# A minibinder against a YbjN domain-containing protein

The target, a YbjN domain-containing protein from Pasteurellaceae: MSSSYEEVFDEFTDRQLVSILEEADYENVRIVKRGLIAFTRDGMNYLISNGYDDGSIEIFMAFSDIDISFKEMNEWNCEKRFVTVYKNDDGKVCLKMSLESGMTEAYLLKSINRFITVQKIFSLSRLGGLASLLKMFK

The starting binder, 79 residues long: SRKSNIKFPDLSPKSQKLAIRALKKMMKIAKRKGNKELYELAKYTKENPDDKDFGKNFDDVMDLLDDKDMVELLNYLKQ

The site lies mostly near the target's C-terminus, where Leu124, Leu130, Leu133, Leu134 and Phe137 form a hydrophobic surface. The binder covers it with Ile6 from its N-terminal loop, Leu18 from helix 1, Phe54, Phe58 and Met62 from helix 3, and Met70, Leu74 and Leu77 from helix 4. Binder Asp59 hydrogen-bonds to the target backbone, while binder Asp67 and Lys78 form salt bridges with target Lys80 and Asp42, respectively.

All structures and binding effects here are computed, and only experiments could confirm them. Each mutant is compared with the parent sequence, meaning the best design so far.

## Helix 3 and its neighbours

Q: True or false: A19V, F58Y and L77Y together cost the binder some predicted binding.

A: True, binding is predicted to fall. In the parent sequence, Ala19 grazes target Leu130, Phe58 rests on target Leu130 and Leu133, and Leu77 meets target Leu133 and Phe137. The mutant cannot be placed reliably, so we can only infer that added hydroxyls or bulk suit this oily patch poorly.

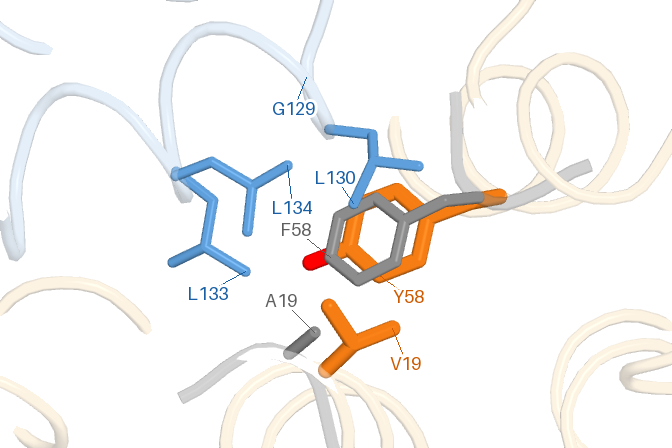
F58Y and A19V beside target Leu130, Leu133 and Leu134, with old side chains gray, new ones orange and target residues blue. Dashes in these pictures mark polar contacts in a single prediction; the text goes by what most predictions agree on, which may be fewer bonds.

Q: Is the modelled effect of A30G with N75E on affinity positive, negative or null?

A: Strongly negative, with no dependable model of the complex. Neither binder Ala30 in helix 1 nor Asn75 in helix 4 makes steady contact with the target, so contacts do not explain this. Glycine may loosen its helix, or the new charge may be unwelcome.

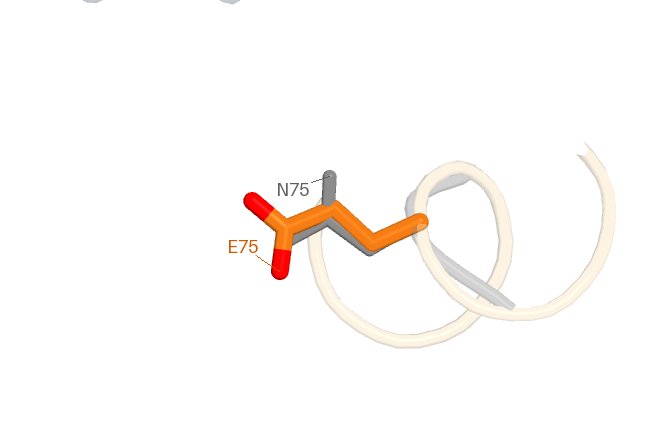
N75E overlaid on the parent's pose, with no target residue close enough to draw.

Q: Do A22M and M62Q make this a weaker binder?

A: Yes, it is predicted to be weaker. Binder Ala22 in helix 1 only brushes target Leu133, whereas Met62 lies against target Leu124, Gly129 and Leu133. The new contacts are uncertain. A polar amide may be costly among those leucines, and methionine may crowd the space alanine occupies.

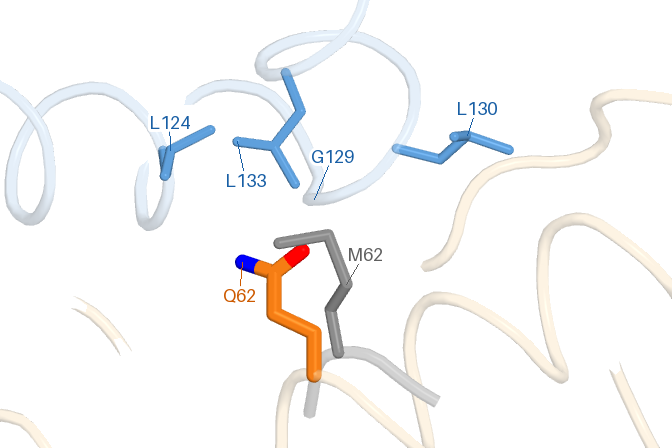
M62Q with target Leu124, Gly129, Leu130 and Leu133.

Q: Do F58W and D67Q leave binding unchanged?

A: No, computed binding goes down, and no clear bound arrangement emerges. Tryptophan enlarges the binder ring that sits on target Leu130 and Leu133, while glutamine removes the helix 4 charge that pairs with target Lys80. Either substitution could contribute.

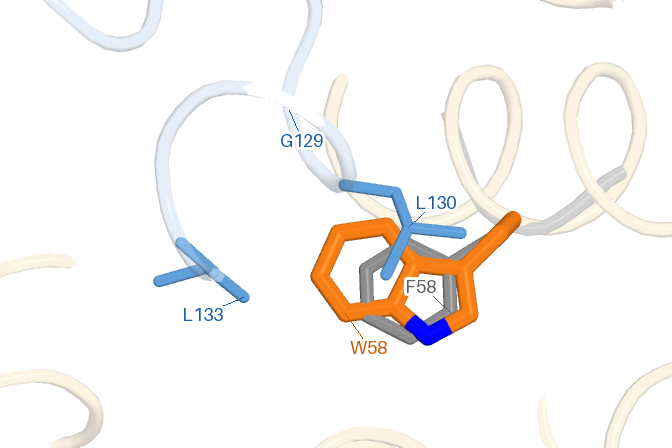
F58W overlaid on the parent's pose, near target Gly129, Leu130 and Leu133.

## Across the hydrophobic face

Q: Does the mutant with S15Q and M70I retain less affinity than the parent sequence?

A: No, it is predicted to hold more. In helix 1, binder Ser15 hardly reaches target Leu134, but the longer Gln15 packs against it. In helix 4, binder Ile70 only skims target Ile121 and Leu124, where Met70 packs firmly on Leu124. Binder Leu74 also loses its packing with target Leu124, and Lys78 its salt bridge to target Asp42.

Glutamine's reach and greater helix preference may outweigh these losses, though the two substitutions are not tested apart. Both are carried forward into the new parent sequence.

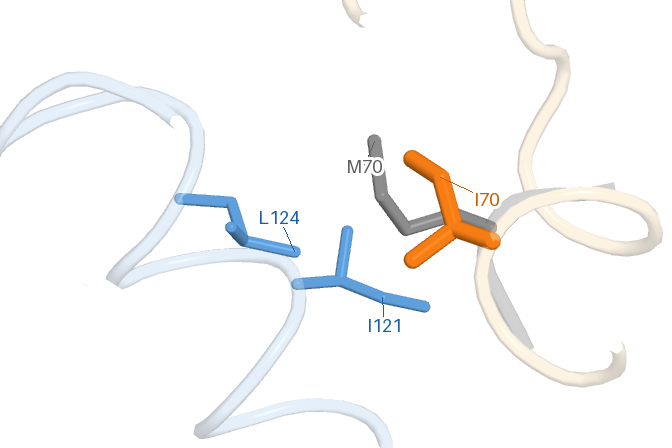
M70I with target Ile121 and Leu124.

Q: True or false: A19K, F54I and L74Y give up some binding.

A: True, and the predicted loss is large. Binder Ala19 and Phe54 both border target Leu130, and Leu74 now leans on target Lys120 and Phe137. With no trustworthy structure for the mutant, the suspects are a charge beside leucine, a lost aromatic ring and an oversized side chain on helix 4.

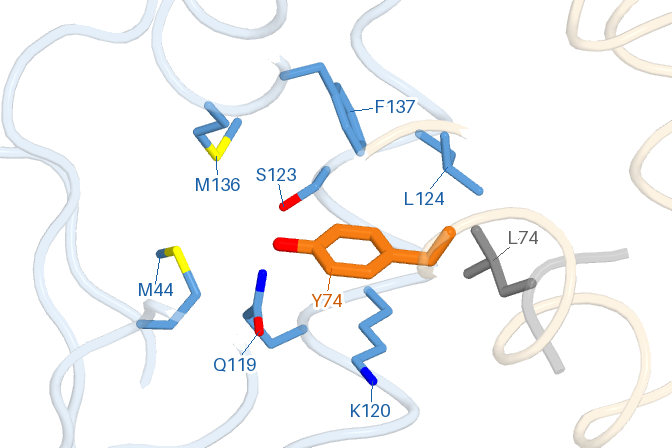
L74Y among target residues including Lys120, Leu124, Met136 and Phe137.

## The N-terminal loop and the target's glycine turn

Q: Is the effect of R2S, I6W and F58M positive, negative or null?

A: Negative, with a steep fall in predicted affinity. Binder Arg2 lightly touches the target around Gly128, Ile6 sits on target Leu130 and Ala131, and Phe58 covers target Leu130 and Leu133. The mutant's placement is unresolved. Tryptophan may be too large for the isoleucine's niche, but we cannot single it out.

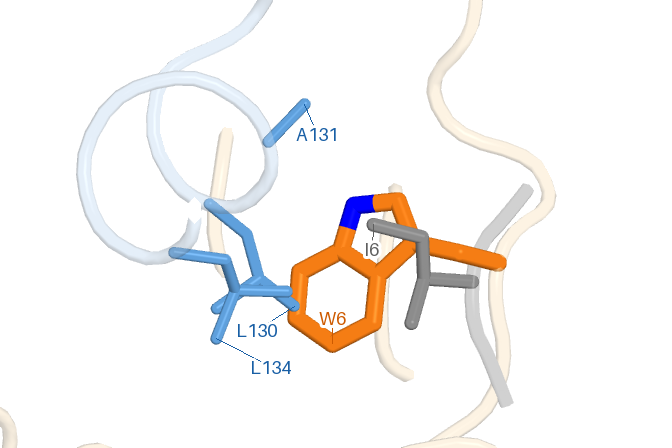
I6W overlaid on the parent's pose, beside target Leu130, Ala131 and Leu134.

Q: Do D59A and M62L weaken the binder?

A: Yes, it is predicted to be far weaker. Binder Asp59 lies against target Gly128 and hydrogen-bonds to the backbone of Gly129 and Leu130. A carboxylate suits the exposed amides at the start of a helix, and alanine's side chain cannot replace it. Branched leucine may also fit target Leu124 and Leu133 less well than flexible Met62, although there is no reliable complex to check.

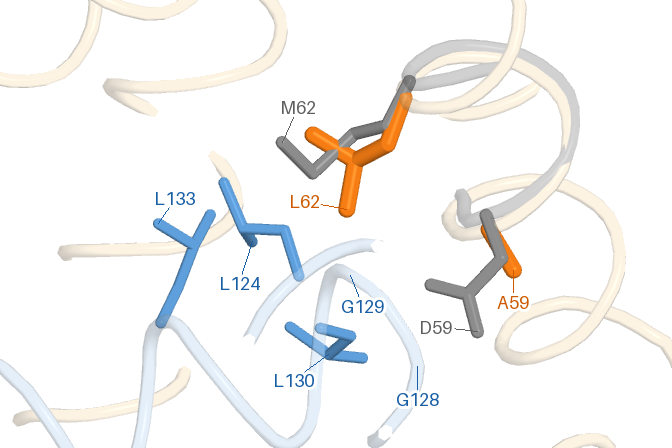
M62L and D59A overlaid on the parent's pose, with target Leu124, Gly128, Gly129, Leu130 and Leu133.

## The rim and beyond

Q: Do S4A and R21K leave binding unchanged?

A: Yes, predicted binding is about the same. Binder Ser4 has a faint contact with target Leu130 that alanine drops, and neither arginine nor lysine at binder position 21 steadily meets the target. Little changes at the interface, and the parent sequence stays.

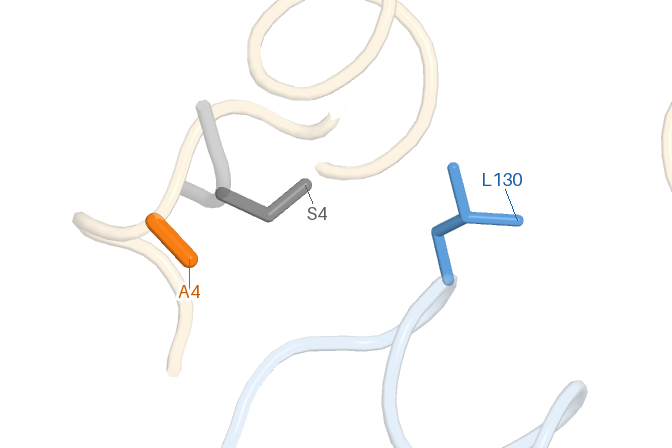
S4A near target Leu130.

Q: Does the mutant with P13K and V61A hold less affinity than the parent sequence?

A: No, it is expected to hold about as much. Binder positions 13 in helix 1 and 61 in helix 3 have no lasting target contact before or after, which may explain their tolerance. Neither substitution is kept.

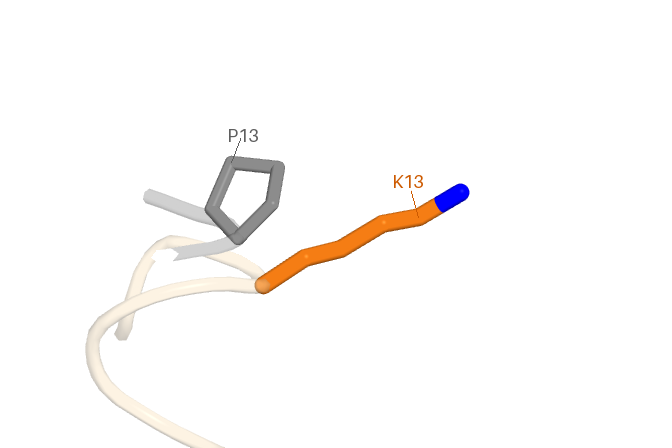
P13K, with no target residue close enough to draw.

## Around target Phe137

Q: True or false: R2E, L74V and K78R cost the binder some binding.

A: True, modelled binding is lost. Binder Glu2 lacks arginine's light contacts with the target turn. Val74 exchanges leucine's partners, target Lys120 and Phe137, for Leu124 and Met136. Binder Arg78 keeps the contact with target Phe137 but puts positive charge near target Lys120. Repulsion and thinner cover over Phe137 may be responsible, even though binder Ile70 gains packing with target Leu124.

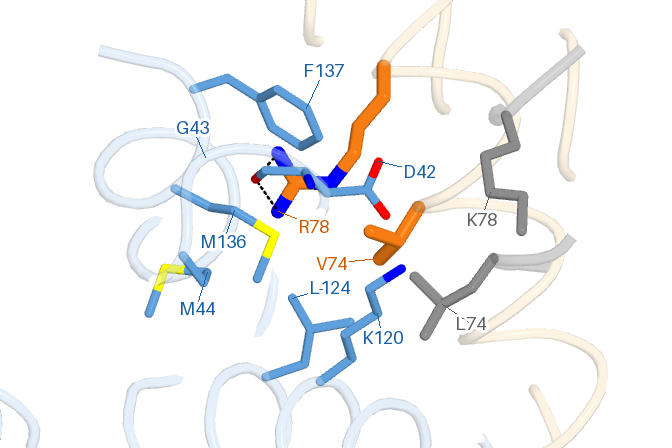
L74V and K78R with target residues including Asp42, Lys120, Leu124, Met136 and Phe137.

Q: Are S4I, L18M and A22Y together positive, negative or null for affinity?

A: Negative, by prediction. Binder Leu18 nestles against target Leu134 and Phe137, whereas Met18 merely brushes Phe137, and Ile4 makes no steady contact. Binder Tyr22 goes well beyond alanine's light touch, packing against target Leu133 and hydrogen-bonding to its backbone, but binder Leu77 loses that same partner. The new contact seems to come at the expense of existing packing.

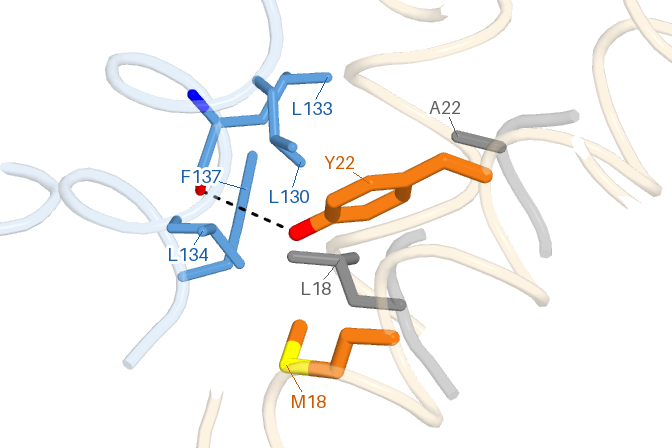
A22Y and L18M with target Leu130, Leu133, Leu134 and Phe137.

Q: Do L18Y, A22L and D67G make a weaker binder?

A: Yes, predicted binding is much weaker, and the mutant finds no convincing position. Larger side chains at binder positions 18 and 22 may crowd target Leu133, Leu134 and Phe137. Glycine also removes the Asp67 side chain, which meets target Lys80 and Ile121 in the parent sequence, and could destabilize helix 4.

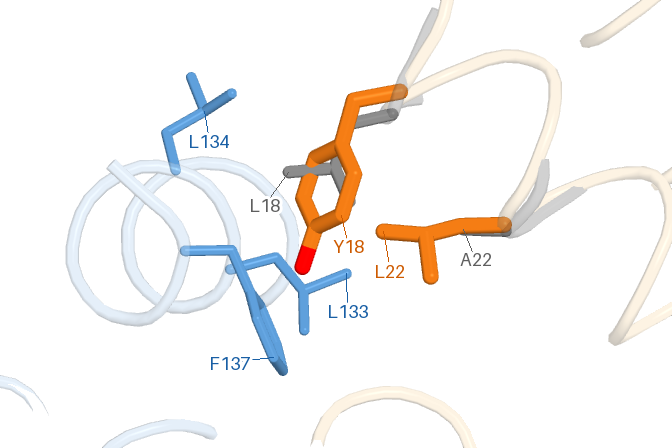
L18Y and A22L overlaid on the parent's pose, beside target Leu133, Leu134 and Phe137.

## The target backbone from Gly128 to Ala131

Q: Do R2A, F58A and D67S leave binding unchanged?

A: Yes, computed binding is roughly level. Binder Ala58 keeps contact with target Leu130 but loses Leu133, and Ser67 keeps target Ile121 but loses the Lys80 salt bridge. Meanwhile binder Ala2 packs against target Leu127 and makes a backbone-to-backbone hydrogen bond with Gly128. Binder Met62 gains packing with target Leu130, and Ile70 with target Ile121 and Leu124.

Gains plausibly offset losses, so neither the ring nor the salt bridge is indispensable in this setting. The parent sequence stays.

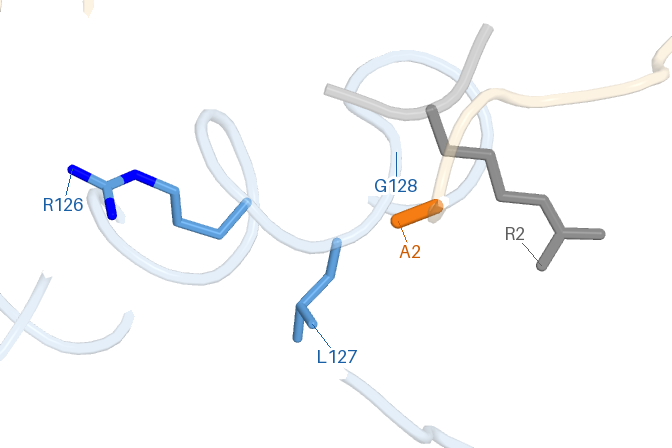
R2A with target Arg126, Leu127 and Gly128.

Q: Does the mutant with F58L and D59H retain less affinity than the parent sequence?

A: Yes, far less is predicted, and its contacts cannot be assigned. Leucine trims the binder side chain over target Leu130 and Leu133, but even alanine can be accommodated there. Suspicion therefore falls on histidine, a poor substitute for binder Asp59 at the backbone of target Gly129 and Leu130.

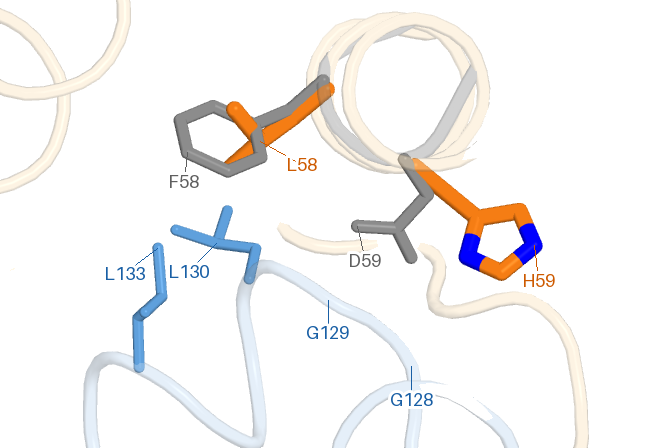
D59H and F58L overlaid on the parent's pose, with target Gly128, Gly129, Leu130 and Leu133.

Q: True or false: K3S, R21K and E37K cost the binder some binding.

A: False; predicted binding rises greatly. Binder Lys3 has no steady partner, whereas Ser3 hydrogen-bonds to the backbone of target Leu130 and Ala131. Binder positions 21 and 37, the latter in helix 2, remain without steady contact. Elsewhere, binder Ile70 gains packing with target Ile121 and Leu74 with target Leu124, while Met62 loses target Gly129 and Leu133.

A small polar residue may let the loop settle against the target backbone. That makes K3S the likeliest contributor, although it is never tested alone and E37K reverses a charge. All three substitutions are carried forward.

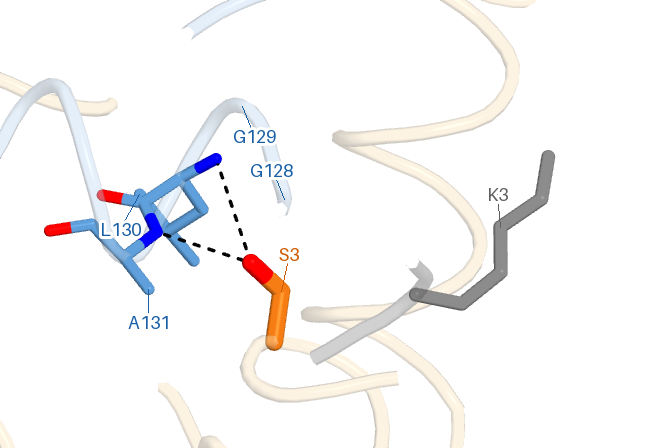
K3S with target Gly128, Gly129, Leu130 and Ala131, the parent overlaid on the mutant's pose.

## The whole interface

The best design overall carries K3S, S15Q, R21K, E37K and M70I: SRSSNIKFPDLSPKQQKLAIKALKKMMKIAKRKGNKKLYELAKYTKENPDDKDFGKNFDDVMDLLDDKDIVELLNYLKQ

It is predicted to bind far better than the starting binder, and its interface is modelled with confidence.

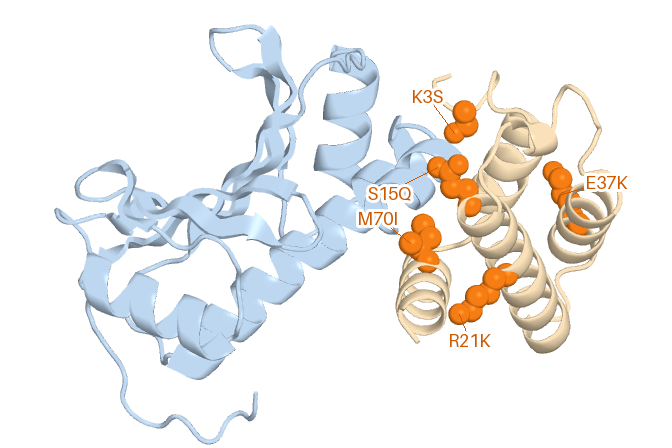
The whole final complex, with the target pale blue, the binder pale orange and side chains that differ from the start as orange spheres.

What does this target want from a binder? The predictions favor short polar side chains that can hydrogen-bond to its backbone from Gly129 to Ala131, as binder Asp59 and Ser3 do. Around them they favor closely fitted hydrophobic packing: binder Ile6, Phe54 and Phe58 on target Leu130; Leu18, Leu74 and Leu77 around target Phe137; Met62 on target Leu124; and Ile70 on target Ile121. At the edges, binder Gln15 reaches target Leu134, and Asp67 and Lys78 pair with target Lys80 and Asp42, though neither salt bridge appears essential.

Because every mutant combines substitutions, the cautions are inferences. The predictions favor keeping binder Asp59, leaving positions 19 and 22 small, and avoiding tyrosine or tryptophan in place of the existing hydrophobic contacts. They also argue against new glycines in the helices, even away from the target, and against new polar or charged groups in the middle of the leucine patch.